A phenylalanine that sits out on a helix of the target, where a binder can cover it, is the landmark of this site. The target is a two-component system response regulator from Flavobacterium, a member of the family that carries the output step of bacterial two-component signaling, and the sequence used here may be one domain of it.

Target sequence: MNKKRVLYIEDDETLAFLTADNLEQYFDVTHCNNGQNGFDTFCKDTFDIVVLDIMLPDMDGFEIAENIRKKNQEIPIIFLSAKTMKEDRIKGLKLGADDYLVKPYSIEELILKIEVFLTRSQKTAEKPLKKVYEFGNFTFEPENYLIKNKDSKTTLTEREAQLLKLFLDHPNTVLKREKILMELWGSDDYFLGRSLDVFISRLRKIIKEEPNFAIENIPRVGFKWVSE

The binder is a nanobody, numbered sequentially along the chain shown rather than by an antibody scheme. It begins as follows.

Starting binder sequence: QVQLVESGGGLVQAGGSLRLSCAASGFTDRESVVWWYRQAPGKEREWVAAITNKRGRTWYADSVKGRFTISRDNAKNTVYLQMNSLKPEDTAVYYCNVEVFDPYLQYDSYWGQGTQVTVSA

Predicted structure:
Amino acid sequence: MNKKRVLYIEDDETLAFLTADNLEQYFDVTHCNNGQNGFDTFCKDTFDIVVLDIMLPDMDGFEIAENIRKKNQEIPIIFLSAKTMKEDRIKGLKLGADDYLVKPYSIEELILKIEVFLTRSQKTAEKPLKKVYEFGNFTFEPENYLIKNKDSKTTLTEREAQLLKLFLDHPNTVLKREKILMELWGSDDYFLGRSLDVFISRLRKIIKEEPNFAIENIPRVGFKWVSE
Amino acid sequence: QVQLVESGGGLVQAGGSLRLSCAASGFTDRESVVWWYRQAPGKEREWVAAITNKRGRTWYADSVKGRFTISRDNAKNTVYLQMNSLKPEDTAVYYCNVEVFDPYLQYDSYWGQGTQVTVSA
Repeated sequence: MNKKRVLYIEDDETLAFLTADNLEQYFDVTHCNNGQNGFDTFCKDTFDIVVLDIMLPDMDGFEIAENIRKKNQEIPIIFLSAKTMKEDRIKGLKLGADDYLVKPYSIEELILKIEVFLTRSQKTAEKPLKKVYEFGNFTFEPENYLIKNKDSKTTLTEREAQLLKLFLDHPNTVLKREKILMELWGSDDYFLGRSLDVFISRLRKIIKEEPNFAIENIPRVGFKWVSE
Repeated sequence: QVQLVESGGGLVQAGGSLRLSCAASGFTDRESVVWWYRQAPGKEREWVAAITNKRGRTWYADSVKGRFTISRDNAKNTVYLQMNSLKPEDTAVYYCNVEVFDPYLQYDSYWGQGTQVTVSA
């Protein structure tokens, strides 16, 4: 009965009307046609994911995302971006968006993106034994997007879990930026390289209470998981 | 080829009703949104109502909510605008606009020639 709730911010009324019509088969969709109304609606109600066009008539879509992040660091945000606006994609990833969808895209692509983030962000279920990593006082469950110690429990995004897993599978080994990008995004696009720095910073914050482990920056090459 | 023909306009007294029709061809296999717009003399064109062809989602401008009803007969590929409780302020040329989508949500926009609705006091 209770579908997941999508806040969809898009000023193109025709595109939004058709998109919302299709999304409502699977989700409870609230559509806002400008940035101010979108943010006001976010503050007044509860949502599971935000789908946000960067190009809005009243404000920069990145400005809205920044304001949302001040109130909720964990809600998935998908940016809808024009392919030719390279700096917009970089800015969105720097603001900690988990993913973006480049126009032109299909309704099926959008639905799948939403489903992936909603399914993975809600993982709390027990699973059959899978590879589990332990380092210091942390237990990391990649398949459950979960890292915990006795004091805390944190749900990771897909990219954060994949990145941490990649480091833990190659301890004390320099991982080149292009290798990490190919493993996680299937591309070594320059603009995705900037997003990698954001995910590195997030992981450093999560693990900083374990001083025996660190992610070292290897200038102009990549990163290295260091133990001891 | 997409073609649109509006009909059903005319002169009516305030409080009366008219039904506008927009007959369309050339896009029956693709997702589309049909809009009704109107333009009064000296004013900008404004949208009035919309309907999707796949699931029939409707949307209305506040100025016409409760008075106008948009509907679709997919067998005839025709969209209707039932206008009830008409007011002199509804006097305008009414345009059918269809926006036809490809699988990647790009769309082309097509307009009819319009039909005059005149509401006398």

That landmark is the target's F17. Around it the target offers L15 and L18, greasy residues on the same helix, and T14, a small polar one. Acidic residues ring the patch: D12, E13, D21 and E24. Off to one side is a loop made of P104, Y105 and S106, with I107 just beyond it.

The starting nanobody covers this surface with all three of its binding loops. From CDR1, V33 rests on F17 and L18, W35 on T14, and E31 hydrogen-bonds to N22. From CDR2, A50, T52, R57 and W59 all touch F17, while R55 and R57 form salt bridges with D21 and E24. From CDR3, F101 sits among T14, L15 and L18, L105 spans L15, Y105 and I107, the binder's Y104 covers the P104 loop, and Y107 hydrogen-bonds to D12. Every structure and every outcome described here is computed; none of these nanobodies has been made or tested, so the binding effects are predictions. Each candidate is compared with the reference, meaning the best design so far.

The first candidate is L105→T + Y107→M, two edits in CDR3. L105 touches the target's L15, Y105 and I107; Y107 hydrogen-bonds to D12 and also lies against D12 and T14. Computed binding goes down sharply, and the reference stays as it is. The model no longer settles on a reliable placement, so no new contacts can be read. Threonine is smaller and more polar than leucine, and methionine lacks tyrosine's hydroxyl, so both swaps plausibly cost something, but the pair cannot be separated.

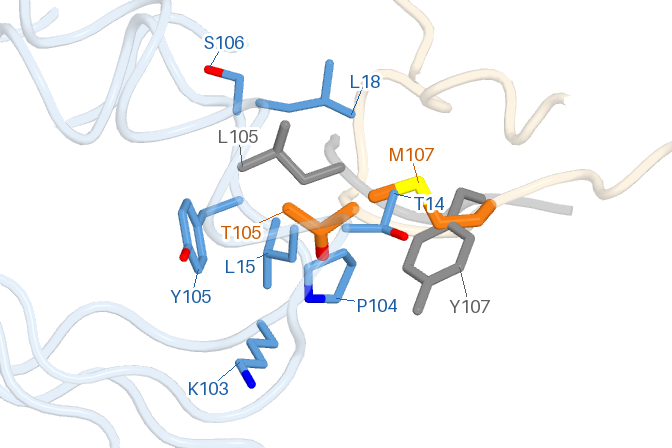
L105→T + Y107→M, with the old side chains in gray, the new ones in orange and target residues including T14, L15, L18, P104, Y105 and S106 in blue. Dashes in these pictures mark polar contacts in a single prediction; the discussion ignores those that don't recur across predictions.

Next comes T58→A + L105→Y. T58, in CDR2, only grazes F17, whereas L105 holds the same greasy contacts with L15, Y105 and I107 as before. This candidate ranks far lower and is set aside. Again the placement is too uncertain to give contacts. Tyrosine is bulkier than leucine and brings a hydroxyl, which may suit this greasy spot poorly, though the T58 edit could also contribute.

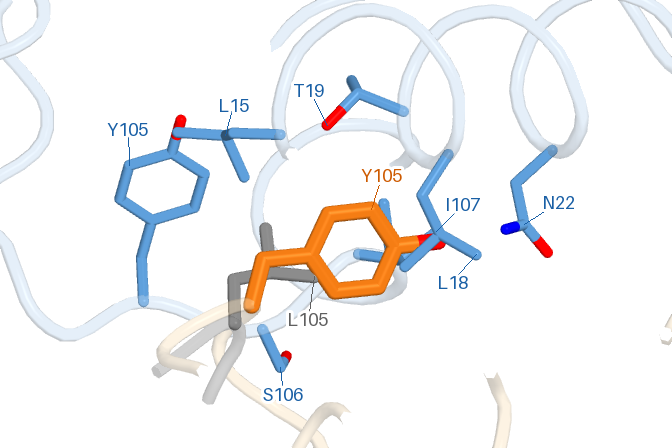
L105→Y laid onto the earlier design's pose, near the target's L15, L18, Y105, S106 and I107.

A50→L is a single edit in CDR2. A50 is a small residue resting on F17, and leucine keeps the greasy character while adding considerable bulk. Predicted binding is greatly reduced, so A50 stays. The model gives no dependable arrangement for the new side chain. The likely reason is size: there may be little spare room between this position and the phenylalanine.

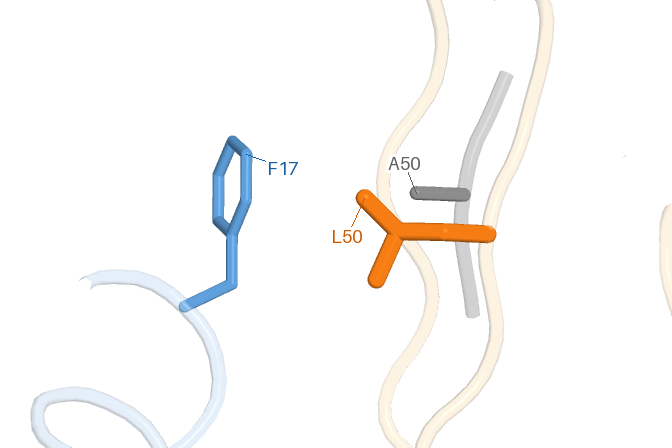
A50→L beside the target's F17.

In CDR3, F101→Y adds one hydroxyl to an aromatic ring that touches T14, L15 and L18. The edit is predicted to impair binding severely, and the reference is unchanged. With no trustworthy pose, the fate of those contacts is unknown. An inference from polarity is that the hydroxyl is unwelcome beside two leucines.

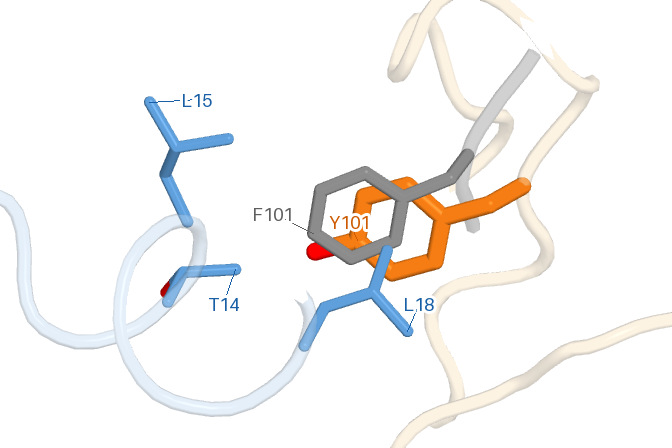
F101→Y near the target's T14, L15 and L18.

V33→I is an edit in CDR1, where V33 sits against F17 and L18. Isoleucine is the same kind of side chain, one carbon larger. The candidate ranks higher, and I33 is carried forward into the new reference. I33 keeps both contacts and adds T14, while W35 now reaches F17. There are losses too: T52 and R57 no longer touch F17, and F101 no longer touches L15. The extra greasy surface of isoleucine may be what helps, but the contacts around it move in both directions.

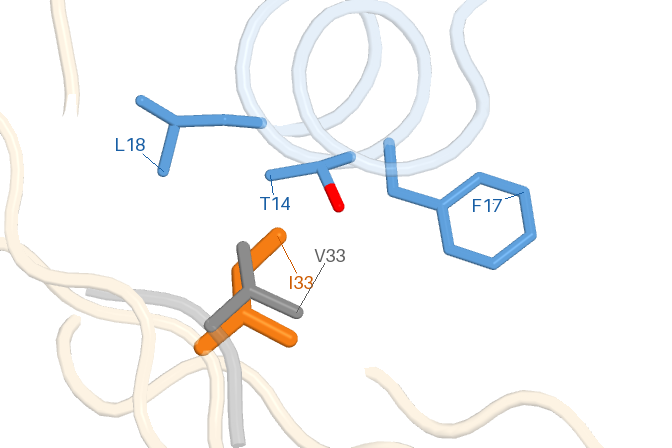
V33→I against the target's T14, F17 and L18.

R55→S + Y104→V changes two loops at once. R55, in CDR2, makes a salt bridge with D21, hydrogen-bonds to that residue's backbone and lies along Q25. The binder's Y104, in CDR3, covers the target's P104, Y105 and S106. Computed binding falls a long way, and neither edit is kept. No confident arrangement is left to inspect. Serine gives up the positive charge facing D21, and valine gives up an aromatic ring; either loss could matter, and the result doesn't say which does.

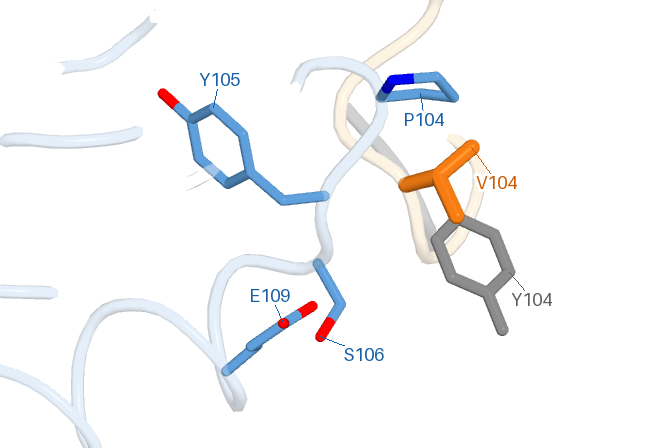
The Y104→V part of the paired edit, near the target's P104, Y105, S106 and E109.

L105→F tests the CDR3 leucine alone, again starting from contacts with L15, Y105 and I107. Phenylalanine is greasy like leucine but larger and flat. This candidate ranks far lower, and L105 remains. The model cannot place it with confidence. Since phenylalanine has no polar group, polarity can't be the problem here; size or shape is the more likely one.

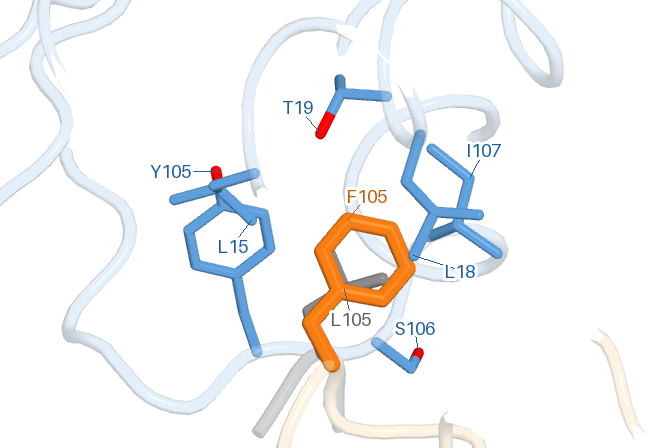
L105→F among target residues including L15, L18, Y105, S106 and I107.

R57→K, in CDR2, swaps one positively charged side chain for another. In the current reference, R57 makes a salt bridge with E24. Predicted binding is improved, and K57 joins I33 in the reference. Lysine keeps the salt bridge and also lies against D21 and E24. Elsewhere, Y107 gains contact with D12, while K54 loses a hydrogen bond to N22. The retained charge suits this acidic stretch of the target; why lysine should do better than arginine is less clear, though its closer contact with both acids may help.

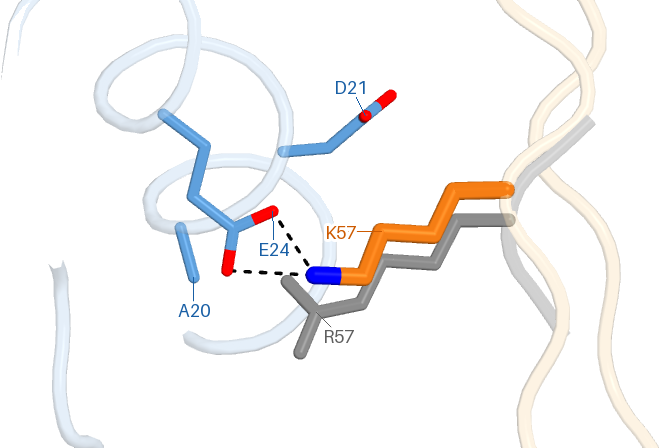
R57→K near the target's A20, D21 and E24.

Y107→P returns to the end of CDR3, where Y107 hydrogen-bonds to D12 and rests on D12 and T14. The edit is predicted to impair binding by a wide margin, and Y107 stays. No reliable contacts remain to compare. Proline has neither the aromatic ring nor the hydroxyl, and it also stiffens the backbone, so any of these could be responsible.

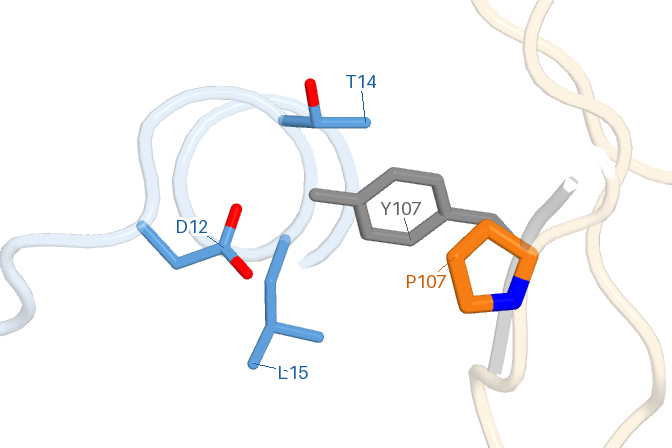
Y107→P near the target's D12, T14 and L15.

E99→N sits at the start of CDR3. E99 both hydrogen-bonds to T14 and lies against it. Asparagine is a little shorter and carries no charge. The candidate ranks higher, and N99 is carried forward with I33 and K57. N99 still touches T14, but the hydrogen bond is no longer seen. The gain therefore can't be put down to added contacts at this position; removing a negative charge from a neighborhood rich in acidic residues is a plausible reason.

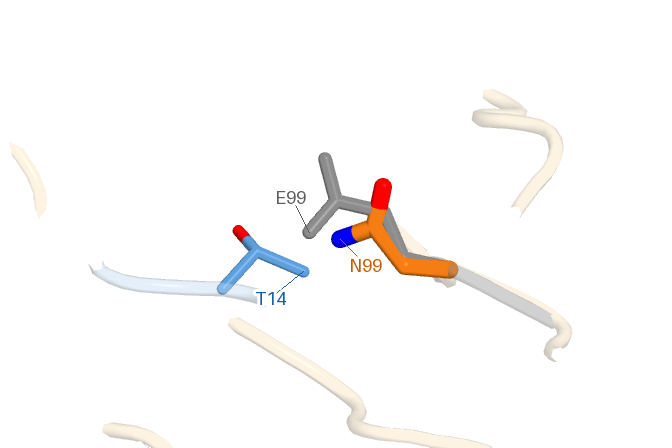
E99→N beside the target's T14.

W59→F + Y107→R pairs an edit in CDR2 with one in CDR3. W59 lies against F17, and Y107 makes its hydrogen bond to D12 while touching D12 and T14. Computed binding goes down, and the reference keeps both original residues. F59 still meets F17, R107 forms a salt bridge with D12 and touches T14, and W35 gains a hydrogen bond to T14. On paper little is lost, so the contacts don't explain the drop. Both edits do reduce aromatic surface, which may count for more than the new salt bridge.

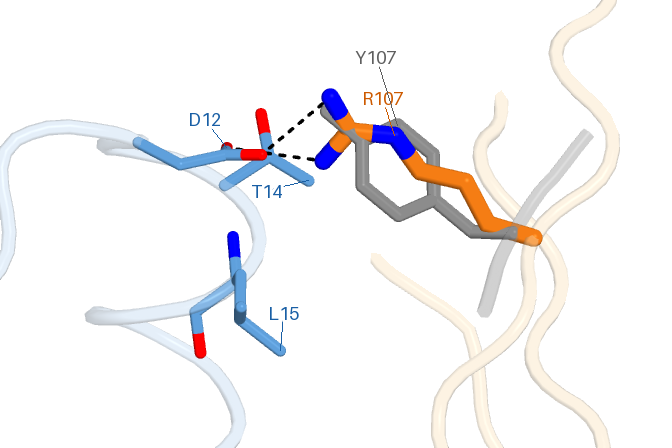
The Y107→R part of the paired edit, near the target's D12, T14 and L15.

N53→S shortens a polar CDR2 side chain that has no steady contact with the target. Predicted binding is essentially unchanged, and the edit is not adopted. S53 makes no steady contact either, although W35 picks up a hydrogen bond to T14. A small polar swap away from the interface would be expected to matter little.

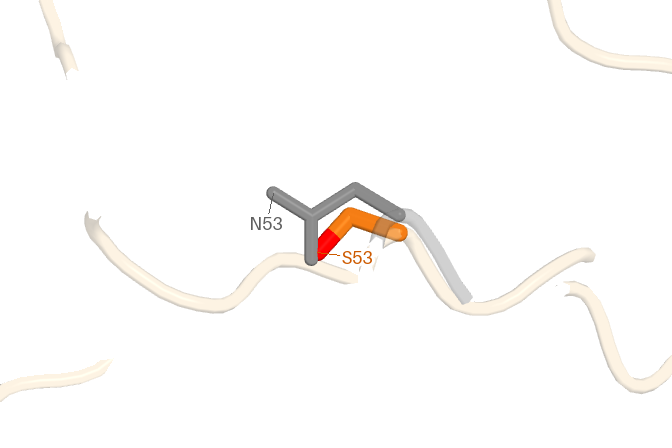
N53→S in CDR2, with no target residue close enough to be drawn.

F101→M revisits the CDR3 phenylalanine that touches T14, L15 and L18. Methionine is greasy but flexible and not aromatic. The candidate ranks lower, and F101 remains. M101 holds on to L15 and L18 but loses T14, while W35 gains a hydrogen bond to T14. Losing the ring's broad, flat surface is a reasonable explanation.

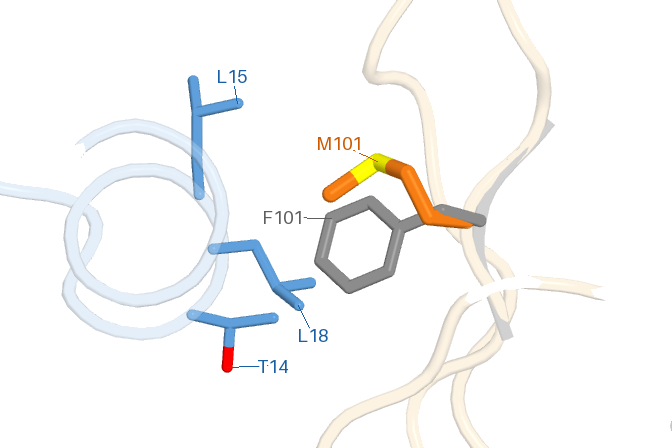
F101→M near the target's T14, L15 and L18.

I33→V + D108→T puts the starting residue back at position 33 and also edits the end of CDR3. I33 touches F17 and L18; D108 has no steady contact with the target. Predicted binding is improved, and the new reference carries V33, K57, N99 and T108. V33 touches T14, F17 and L18, and T108 still touches nothing steadily. A50 and T52 regain F17, while W35 exchanges its packing against T14 and F17 for a hydrogen bond to T14. Those regained contacts may help, but which edit deserves the credit is unresolved, especially as isoleucine was favored earlier in a different background.

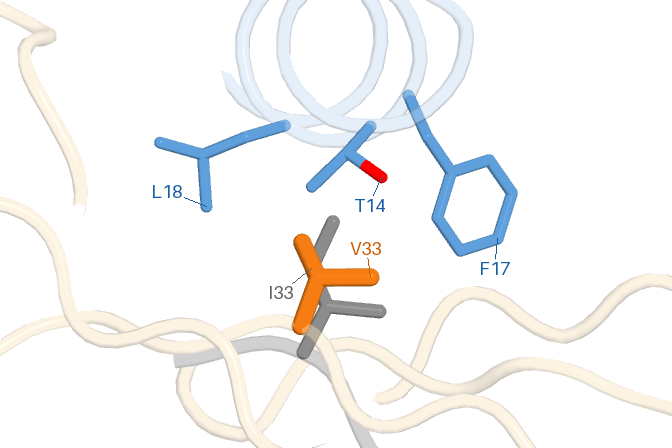
The I33→V part of the paired edit, against the target's T14, F17 and L18.

F101→T + Y104→F edits two aromatic residues of CDR3. F101 touches T14, L15 and L18; the binder's Y104 covers the target's P104, Y105 and S106. This candidate ranks far lower, and the reference stands. T101 keeps only L18, and F104 keeps Y105 and S106 but loses P104. R55 gains a hydrogen bond from its own backbone to D21, yet E31 loses L18, and T52 and K57 lose F17. The small, polar threonine leaves much of the greasy patch uncovered, a likely cause, though the share due to Y104→F can't be told.

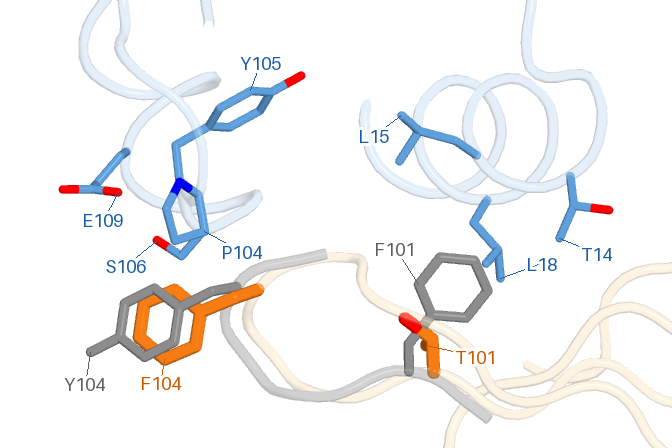
F101→T + Y104→F near target residues including T14, L15, L18, P104, Y105 and S106.

D102→T removes a negative charge from a CDR3 residue with no steady target contact. Computed binding barely moves, and the reference is retained. T102 makes no steady contact either. Nearby, T52 gains L18, and R55 takes up N22 while giving up its hydrogen bond to the backbone of D21. These shifts may simply offset one another.

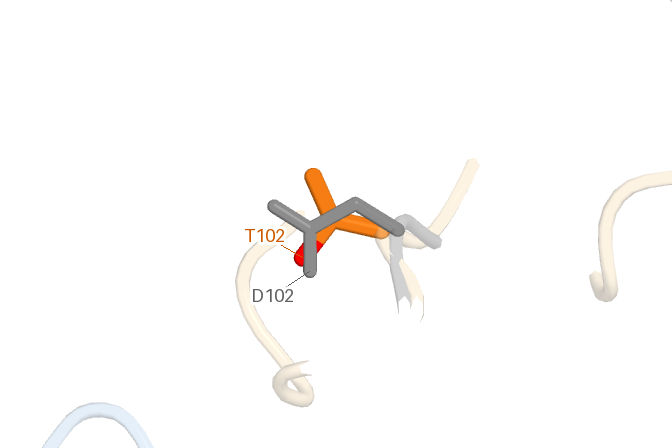
D102→T in CDR3, with no target residue close enough to be drawn.

The best design overall is therefore the reference set by I33→V + D108→T. It differs from the starting nanobody by R57→K, E99→N and D108→T, with valine at position 33 as at the outset, and it is predicted to bind far better than the start.

Final binder sequence: QVQLVESGGGLVQAGGSLRLSCAASGFTDRESVVWWYRQAPGKEREWVAAITNKRGKTWYADSVKGRFTISRDNAKNTVYLQMNSLKPEDTAVYYCNVNVFDPYLQYTSYWGQGTQVTVSA

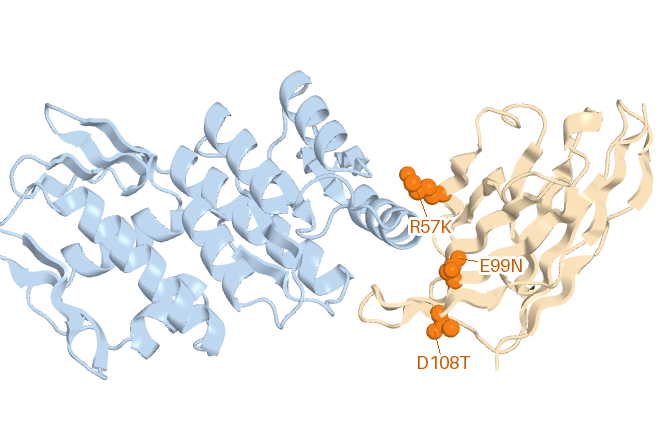
The whole complex, target in pale blue and binder in pale orange, with the changed side chains K57, N99 and T108 as orange spheres.

What the predictions favor for this target is a greasy, closely fitted center with positive charge at its acidic edge. F17, L15 and L18 want nonpolar cover. At position 101 that means phenylalanine: tyrosine and methionine alone both rank lower, and threonine fails within a pair. At 105 it means leucine, since phenylalanine alone does badly and threonine and tyrosine do badly in pairs. Position 50 should stay small, as alanine outranks leucine. Position 33 accepts valine or isoleucine, with the better choice apparently depending on the rest of the design.

At the acidic edge, position 57 wants a positive charge, with lysine favored over arginine opposite E24. R55 looks equally well matched to D21, but its only edit came with another, so its importance is likely rather than shown. Position 99 is better neutral than negative, even at the cost of a hydrogen bond to T14. Y107 is worth keeping for its ring and its hydrogen bond to D12: proline alone is heavily penalized, and methionine and arginine both appear in losing pairs. The binder's Y104 probably deserves the same care over the P104 loop, and W59 over F17, though neither has been edited alone.

Positions 53 and 102 tolerate the swaps tried and offer little to gain from them, while the value of threonine at 108 remains unsettled. The edits to avoid are extra bulk at 50, a polar group at 101, and any departure from leucine at 105 of the kinds tried here.